A tyrosine sits midway along one helix of our target, a MarR-family DNA-binding transcriptional regulator from the Terrabacteria group. The first two helices of a 78-residue minibinder meet over its ring.

Target sequence: MLLGEINNKKEQVLEMLEQTLSEVYTKFKIHFYQEMFKKLNSRETSLTTVELFCVEIIHALKNPTVAEFANFINVSSPNAAYKVNSLIQKGYIEKVQSETDRREYHLHVTDKYYNYFNLSQKYVSTVVERAQEHFSAEQIEILDGILRDMSLELMHEVVIPPVEVN

Starting binder: SKEIAAEKGFLQLMMTLQMNANPKNFAEVQKAELDLFSATVDDDEERLEEAVKELAKDNPEIAEAFEEFKRAARAYRQ

In silico complex, binder last:
Amino acid sequence: MLLGEINNKKEQVLEMLEQTLSEVYTKFKIHFYQEMFKKLNSRETSLTTVELFCVEIIHALKNPTVAEFANFINVSSPNAAYKVNSLIQKGYIEKVQSETDRREYHLHVTDKYYNYFNLSQKYVSTVVERAQEHFSAEQIEILDGILRDMSLELMHEVVIPPVEVN
Amino acid sequence: SKEIAAEKGFLQLMMTLQMNANPKNFAEVQKAELDLFSATVDDDEERLEEAVKELAKDNPEIAEAFEEFKRAARAYRQ
């Protein structure tokens, strides 16, 4: 096999993998928006679309301070605080005082959030259950190892703190 | 109501961005999603326009969804 043919095949495999990974990611995002549409249409929640995004981001950041949340979404601190206060008033978020710094408050999602939302994690669980039924135990173990290595080694600049509570 | 129509317009724009994602524009789509969200929180119309400008040039569905979002948002303010 000529060197040029090996490089072309390798490039094609990388393009296929990039397309496949992007499609899976995009399908998770589309499902998330479809679920938000269902919530808005059902009139079961009083949250605006922006507030729905805010509470999902706060959940994903694992108990951030208001300042950490504002910085993550690149908005002014007053506007971030206003959205947080609305979510607290509607019962989706609560402030919990830090045990190590009594001046510091962390934002926790409430049981009300889990009853009406948790949209992304619920679908991840559904897809994983389907994968466990569709693939062999050996295939699942290999996939988990690859995904773990991607998360820990290849995506090390994105930090997800391991939070045991909440 | 006009409030709900404005909320649906925003959500439709966000979903339209993702439905038009491909490997070539993937990064731009994800950035636009975040920029639209951030600009909406700050009520910054100039940042809203800038967030979708390049994608809207290349994608008529995104351009149309953005115009409908603006129309619904404008009607709500009246």
């Amino acid at each position: 096999m000529l060197l040029g043919e090996i490089n072309n095949k390798k490039e094609q495999v990388l393009e296929m993998l990039e397309q496949t990974l992007s499609e899976v990611y995009t399908k998770f995002k589309i499902h998330f928006y479809q679920e938000m549409f269902k919530k808005l249409n059902s009139r079961e929640t009083s949250l605006t679309t922006v507030e729905l995004f805010c509470v999902e981001i706060i959940h994903a950041l694992k108990n951030p301070t208001v300042a950490e949340f504002a910085n993550f979404i690149n908005v002014s601190s007053p506007n971030a605080a206003y959205k947080v206060n609305s979510l607290i008033q509607k019962g989706y978020i609560e402030k919990v005082q830090s045990e190590t710094d009594r001046r510091e408050y962390h934002l926790h999602v409430t049981d009300k959030y889990y009853n009406y939302f948790n949209l992304s994690q619920k679908y991840v669980s559904t897809v994983v259950e389907r994968a466990q039924e569709h693939f062999s135990a050996e295939q699942i173990e290999i996939l988990d190892g690859i995904l773990r290595d991607m998360s820990l080694e290849l995506m090390h600049e994105v930090v997800i703190p391991p939070v045991e509570v909440n | 109501s006009k409030e709900i129509a404005a909320e649906k317009g925003f959500l439709q724009l966000m979903m339209t961005l993702q439905m038009n994602a491909n490997p070539k524009n993937f990064a731009e789509v994800q950035k636009a999603e975040l920029d639209l969200f951030s600009a909406t929180v700050d009520d910054d119309e100039e940042r809203l326009e800038e967030a979708v400008k390049e994608l809207a040039k290349d994608n008529p569905e995104i351009a149309e969804a953005f115009e409908e979002f603006k129309r619904a948002a404008r009607a709500y303010r009246q």

Every structure and outcome here is computed by modelling and comparing interfaces, and none is measured. Each variant is built on the current lead, initially the starting binder. Mutated residues always belong to the binder, and the partners they touch to the target.

Q: Does binding improve with arginine in place of Glu7, glutamate in place of Lys8 and phenylalanine in place of Leu11? On the first helix, Glu7 hydrogen-bonds to target Thr49, Lys8 bonds to Asn41, and Leu11 nestles among Tyr33, Met36, Phe37 and Thr49.

A: No, predicted binding is far worse, with no reliable placement. Reversed charges, crowding at position 11, or both could be responsible.

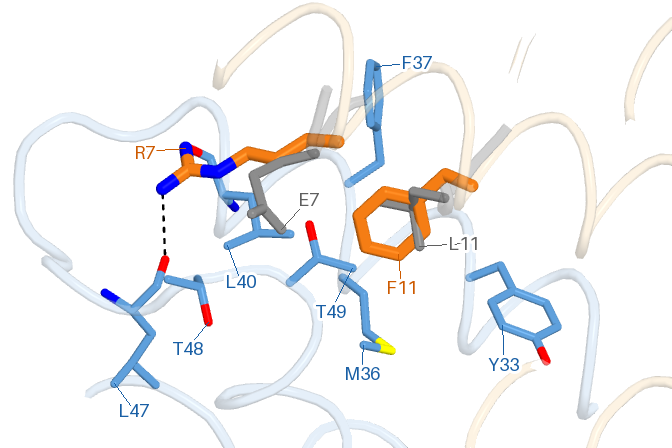
Phenylalanine at 11 and arginine at 7 near target Tyr33, Phe37 and Thr49, with old side chains gray, new ones orange and target residues blue. These views use one predicted model apiece and draw its polar contacts as dashes; a bond that most other predictions lack is treated as absent in the text.

Q: Is binding more or less avid with leucine in place of Ile4, glutamate in place of Gln18 and tyrosine in place of Phe26? Ile4 grazes target Leu40, Gln18 meets Lys29 and Tyr33, and Phe26 covers Ser22 and Tyr25.

A: Less avid, the prediction says. The pose is uncertain, so contacts offer no explanation.

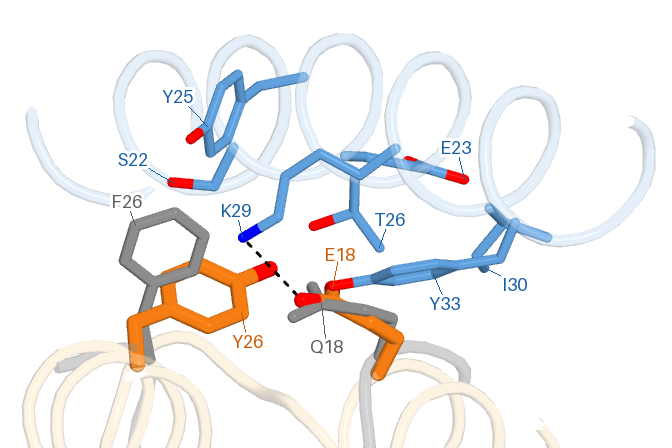
Glutamate at 18 and tyrosine at 26 near target Tyr25, Lys29 and Tyr33.

Q: What happens with glutamate in place of Lys8, isoleucine in place of Gln18 and tyrosine in place of Asp42? Lys8 reaches target Asn41, Gln18 touches Lys29, and Asp42 hydrogen-bonds to Ser76 and Asn79.

A: Predicted binding drops sharply, and no dependable pose emerges. Disrupted hydrogen bonds may contribute.

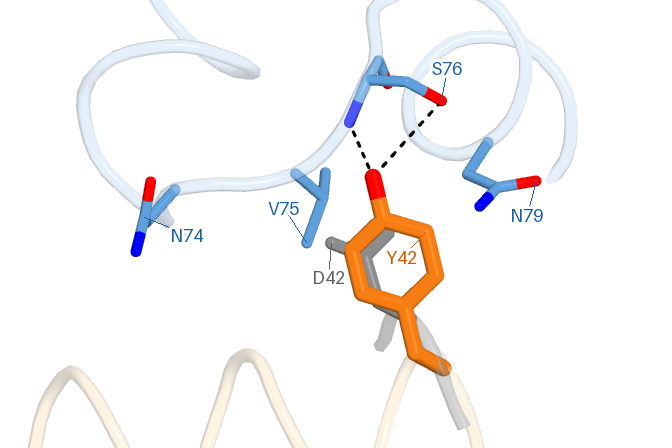
Tyrosine at 42 near target Val75, Ser76 and Asn79.

Q: Do glutamine in place of Glu33, isoleucine in place of Val41 and glutamate in place of Asp42 help? On the second helix, Glu33 forms a salt bridge with target Lys29, while the others contact Val75 and Asn79.

A: Yes, predicted binding improves, and this becomes the current lead. Gln33 hydrogen-bonds to target Lys29 and Tyr33, Ile41 gains Val50 and Lys83, and Glu42 holds Asn79 and the Ser76 backbone. Fuller packing with polar contacts preserved is a plausible reason, though no mutation is isolated.

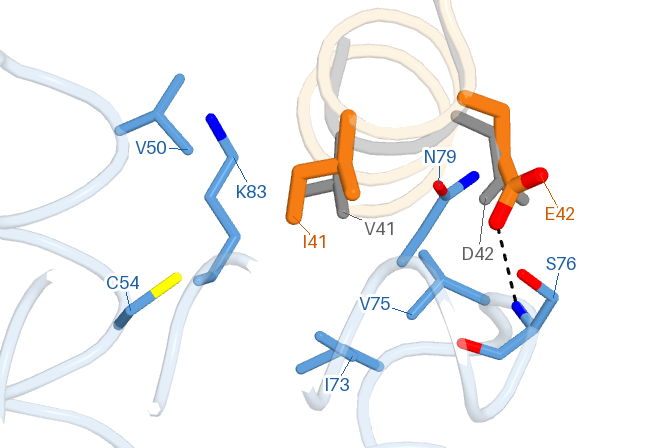
Isoleucine at 41 and glutamate at 42 near target Val50, Val75 and Asn79.

Q: Is the grip tighter or looser with tryptophan in place of both Gln12 and Gln18, valine in place of Met14 and methionine in place of Glu42? Gln12 brushes target Phe37, Gln18 bonds to Lys29, Met14 lies against Tyr33 and Phe53, and Glu42 bonds to Ser76 and Asn79.

A: Far looser, as modelled, with no settled pose. The tryptophans may be too bulky, and methionine cannot replace glutamate's hydrogen bonds.

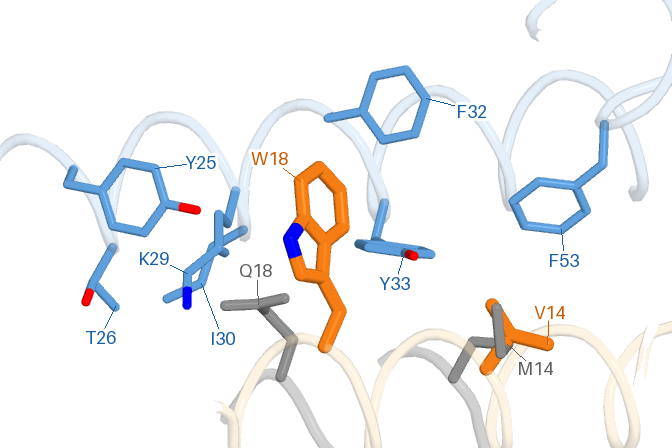
Tryptophan at 18 and valine at 14 near target Lys29, Tyr33 and Phe53.

Q: What follows from methionine in place of both Glu7 and Gln33, with isoleucine in place of Leu11? Glu7 bonds to target Thr49, Gln33 bonds to Lys29 and Tyr33, and Leu11 fills the patch around Met36.

A: Computed binding falls steeply, leaving the pose unresolved. Lost polar groups or isoleucine's different branching might explain it.

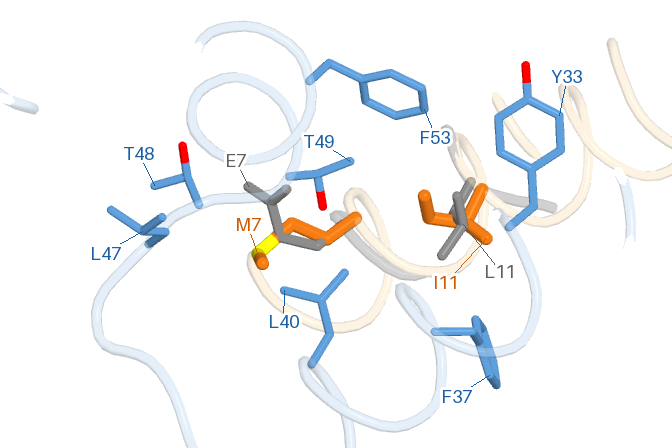
Isoleucine at 11 and methionine at 7 near target Tyr33, Phe37 and Thr49.

Q: Does binding benefit from serine in place of Glu7, tyrosine in place of Leu34 and valine in place of Ile41? Glu7 meets target Thr48 and Thr49, Leu34 touches Ile73, and Ile41 reaches Val50.

A: No, it is predicted to worsen. Tyr34 bonds to the target's Phe72 backbone, but Ser7 loses Thr48 and the bond to Thr49's side chain, and Val41 loses Val50. The shorter residues may lack the reach.

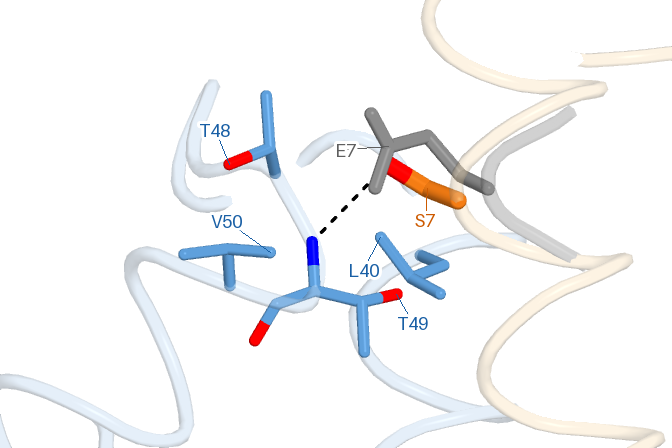
Serine at 7 near target Leu40, Thr48 and Thr49.

Q: Is binding stronger or weaker with aspartate in place of Glu7, leucine in place of the binder's Phe37 and arginine in place of Glu42? The glutamates bond to target Thr49 and Asn79 respectively, while the ring contacts Val50, Phe53, Cys54, Ile57 and Ile73.

A: About equal in the prediction, so the current lead stays. Asp7 keeps the Thr49 backbone bond, Leu37 retains Val50 and Phe53, and Arg42 bonds to Asn74 instead. Gains and losses may cancel.

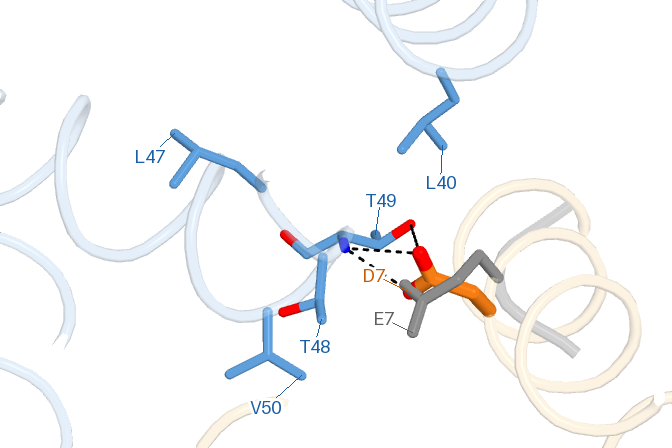
Aspartate at 7 near target Leu40, Thr48 and Thr49.

Q: What happens when aspartate in place of Glu7 and leucine in place of Phe37 come with glutamate in place of Gln30? The first two positions face target Thr49 and Phe53, and Gln30 bonds to Tyr25.

A: Predicted binding goes up, and all three mutations carry forward. Asp7 bonds to target Thr49's backbone and side chain, Glu30 bonds to Tyr25, and Leu37 touches Val50 and Phe53. The advantage over the previous variant presumably comes from adding Glu30, keeping Glu42, or both.

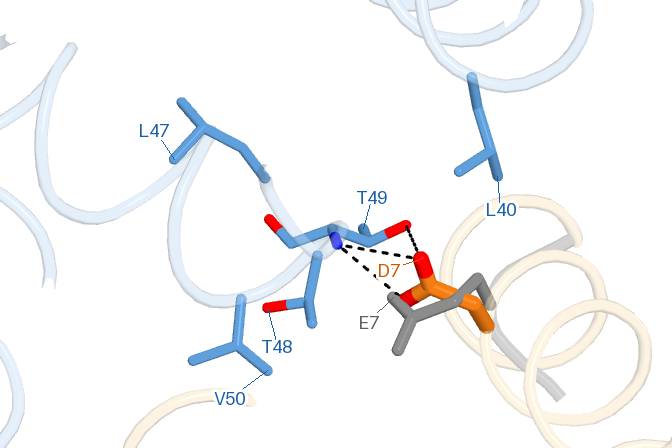
Aspartate at 7 beside target Thr48, Thr49 and Val50.

Q: Do asparagine in place of Met15, histidine in place of Glu30 and threonine in place of Ile41 improve binding? Met15 rests on target Tyr33 and Phe37, Glu30 bonds to Tyr25, and Ile41 meets Val50 and Val75.

A: No, modelled binding is much worse, without a trustworthy pose. Polar side chains at 15 and 41 probably suit those greasy surfaces poorly.

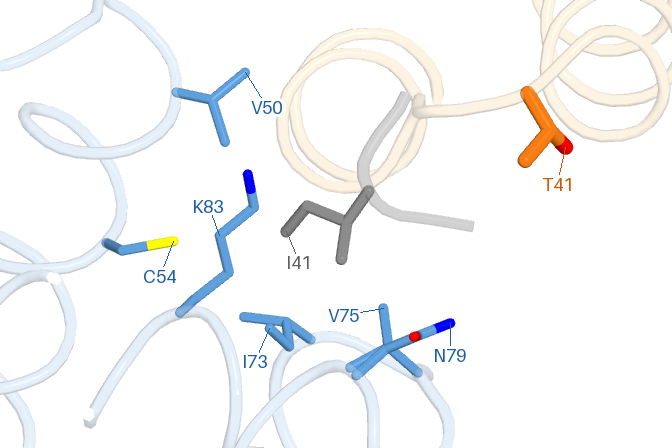
Threonine at 41, overlaid on the earlier design's pose, near target Val50 and Val75.

Q: Is binding more or less avid with glutamate in place of both Asp7 and Phe26, tyrosine in place of Leu11 and asparagine in place of Met14? Asp7 holds target Thr49, Phe26 covers Tyr25, and the others touch Tyr33 and Phe53.

A: Much less avid, by prediction, and the placement is unclear. Earlier leads carried Glu7, so suspicion falls on the added polarity against the target's aromatic rings.

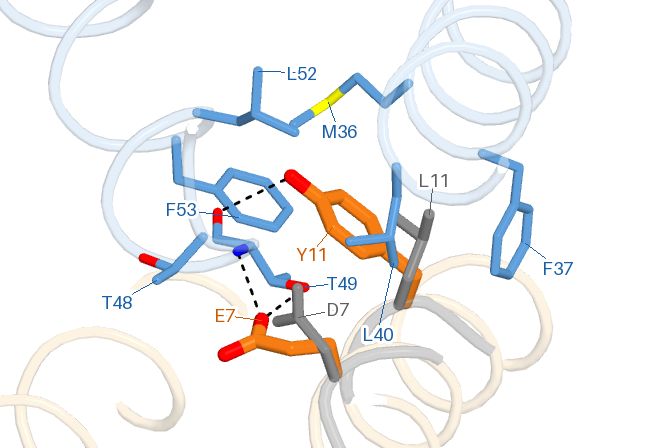
Tyrosine at 11 and glutamate at 7 near target Met36, Thr49 and Phe53.

Q: What comes of leucine in place of both Asp7 and Glu30, with arginine in place of Ser38? The originals hydrogen-bond to target Thr49, Tyr25 and the Ile73 backbone, respectively.

A: Expected binding plunges, and no convincing pose appears. Leucine's side chain cannot hydrogen-bond, which may be part of the cost.

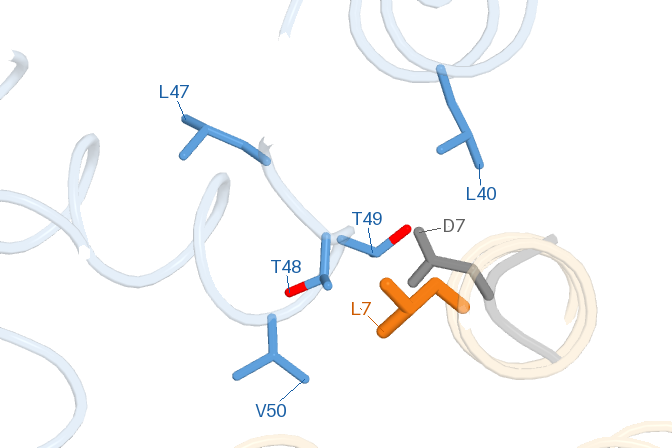
Leucine at 7, overlaid on the earlier design's pose, near target Thr48 and Thr49.

Q: Does it help to put tryptophan in place of Lys8, methionine in place of Gln33 and leucine in place of Glu42? These bond to target Asn41, Tyr33 and Asn79, respectively.

A: No, computed binding is far worse, and the binder's position is uncertain. Swapping polar groups for hydrophobic ones may leave target partners unsatisfied.

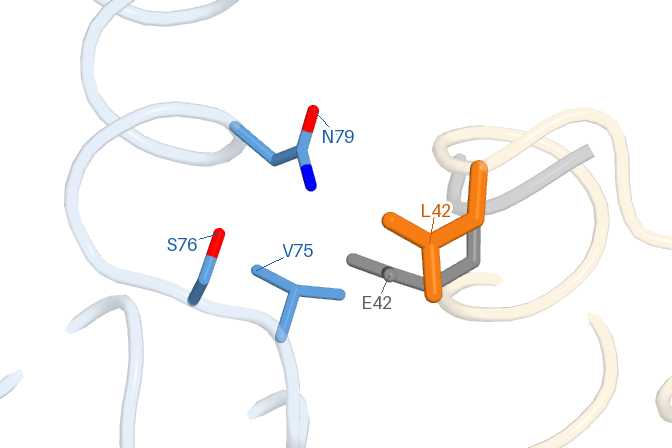
Leucine at 42 near target Val75, Ser76 and Asn79.

Q: Is the hold firmer or weaker with arginine in place of Lys8, phenylalanine in place of Gln18, methionine in place of Leu34 and tyrosine in place of Ile41? Their respective target partners include Asn41, Lys29, Ile73 and Val50.

A: Far weaker, as predicted. Tyr41 adds contacts including target Cys54 and Ala80, yet binder Asp7 loses its bond to Thr49's side chain and binder Pro23 leaves Glu18 and Ser22. Extra bulk may shift the whole binder.

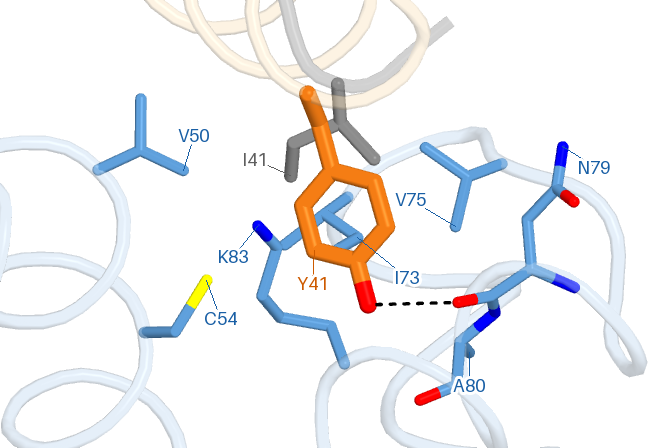
Tyrosine at 41 among target Val50, Cys54, Asn79 and Ala80.

Q: What happens with tryptophan in place of Leu11, leucine in place of Gln12 and tyrosine in place of Pro23? The first two touch target Phe37, and Pro23, in a loop, meets Glu18 and Ser22.

A: Predicted binding stays roughly put, as does the current lead. Trp11 bonds to the target's Tyr33 backbone but loses Thr49 and Phe53, Leu12 makes no lasting contact, and Tyr23 bonds to Glu15. New bonds may offset lost packing.

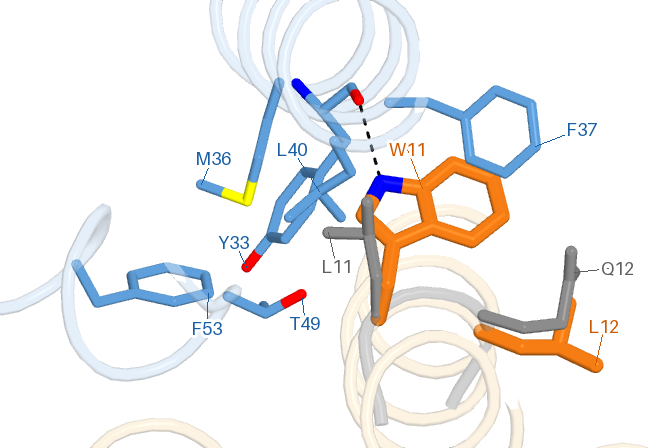
Tryptophan at 11 and leucine at 12 near target Tyr33, Met36 and Phe37.

Q: Does binding improve with alanine in place of Ile4, glutamate in place of Asp7, glycine in place of Glu30 and phenylalanine in place of Ile41? Ile4 skims target Arg43, Asp7 holds Thr49, Glu30 bonds to Tyr25, and Ile41 touches Val50.

A: No, it is predicted to be far worse. Glu7 keeps its partners and Phe41 gains several, but Ala4 and Gly30 make no stable contact. Glycine may loosen the helix, or the ring may be oversized.

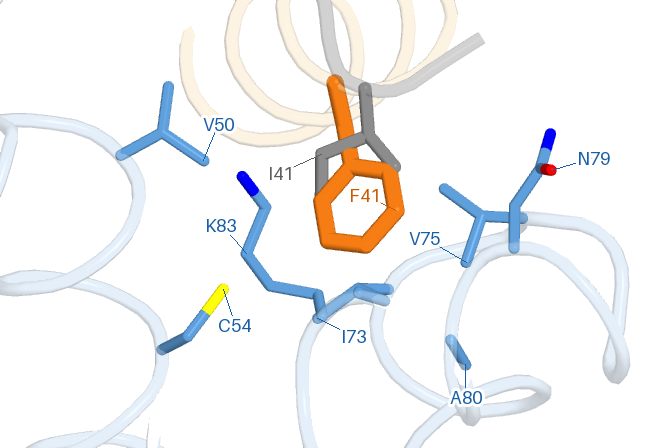
Phenylalanine at 41 among target Val50, Cys54, Ile73 and Val75.

Q: Is binding more or less avid with phenylalanine in place of Leu34, arginine in place of Ser38 and glutamine in place of Glu42? Leu34 and Ser38 contact target Ile73, while Glu42 bonds to Ser76 and Asn79.

A: Far less avid in the model. Phe34 meets target Phe72 and Arg38 bonds to the Ile73 and Asn74 backbones, but Gln42 only touches Val75. Its lost bonds may matter, as Gln42 finds no substitutes the way Arg42 does.

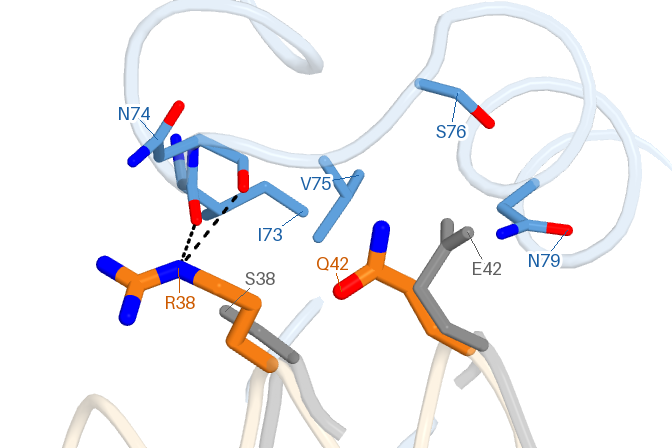
Arginine at 38 and glutamine at 42 near target Asn74, Ser76 and Asn79.

Q: What happens with leucine in place of both Ile4 and Met19, alanine in place of Gly9 and glycine in place of Ser38? Ile4 grazes target Arg43, Met19 touches Ile30, Gly9 has no regular partner, and Ser38 bonds to the Ile73 backbone.

A: Predicted binding rises, making this the current lead. Leu4 settles against target Leu40, Leu19 keeps Ile30, Ala9 stays off the interface, and Gly38 gives up the hydrogen bond. Better packing or a steadier first helix could explain it, but the mutations are not separated.

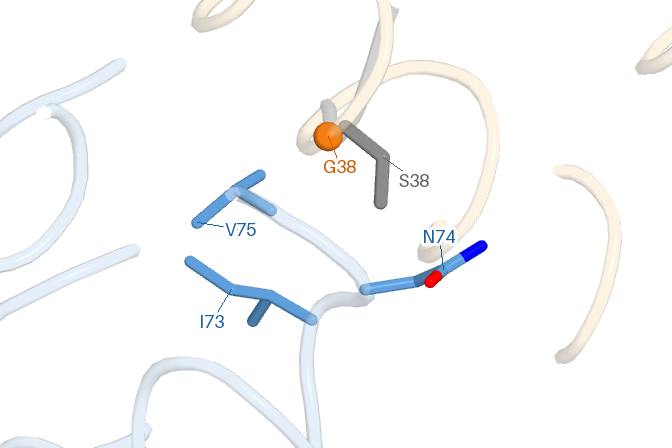
Glycine at 38 near target Ile73, Asn74 and Val75.

That variant is the best overall, with a confidently modelled interface and far better predicted binding than the start. It carries the new residues Leu4, Asp7, Ala9, Leu19, Glu30, Gln33, Leu37, Gly38, Ile41 and Glu42.

Final binder: SKELAADKAFLQLMMTLQLNANPKNFAEVEKAQLDLLGATIEDDEERLEEAVKELAKDNPEIAEAFEEFKRAARAYRQ

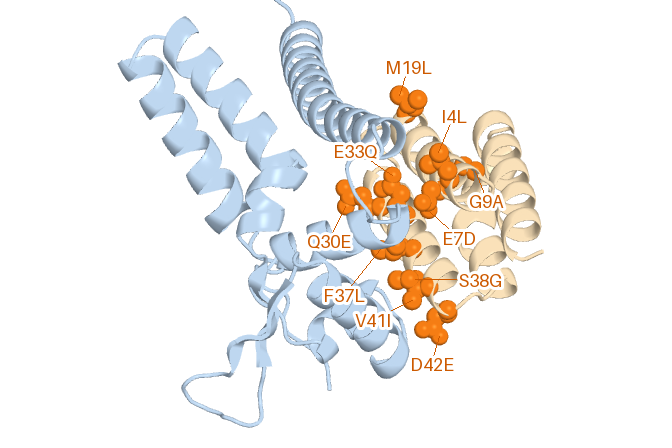
The final complex, with the target pale blue, the binder pale orange and side chains that differ from the start as orange spheres.

So what does this target want? The predictions favor a hydrophobic centre, with binder Phe10, Leu11, Met14 and Met15 covering the patch formed by target Tyr33, Phe37 and Phe53. On the second helix, they favor medium-sized aliphatic residues, Leu37 and Ile41, against target Val50, while binder Phe26 covers Tyr25.

Around that centre, they favor hydrogen-bonding side chains: an acid at binder position 7 for target Thr49, lysine at 8 for Asn41, glutamine at 33 for Tyr33, and glutamate at 42 for Ser76 and Asn79. Position 38 stays small in every lead.

Because the mutations come in groups, the cautions are inferences. The predictions disfavor variants with hydrophobic residues at 7, 33 or 42, asparagine at 14 or 15, or arginine at 38. They also disfavor those with an aromatic ring at 41, even though it touches more of the target.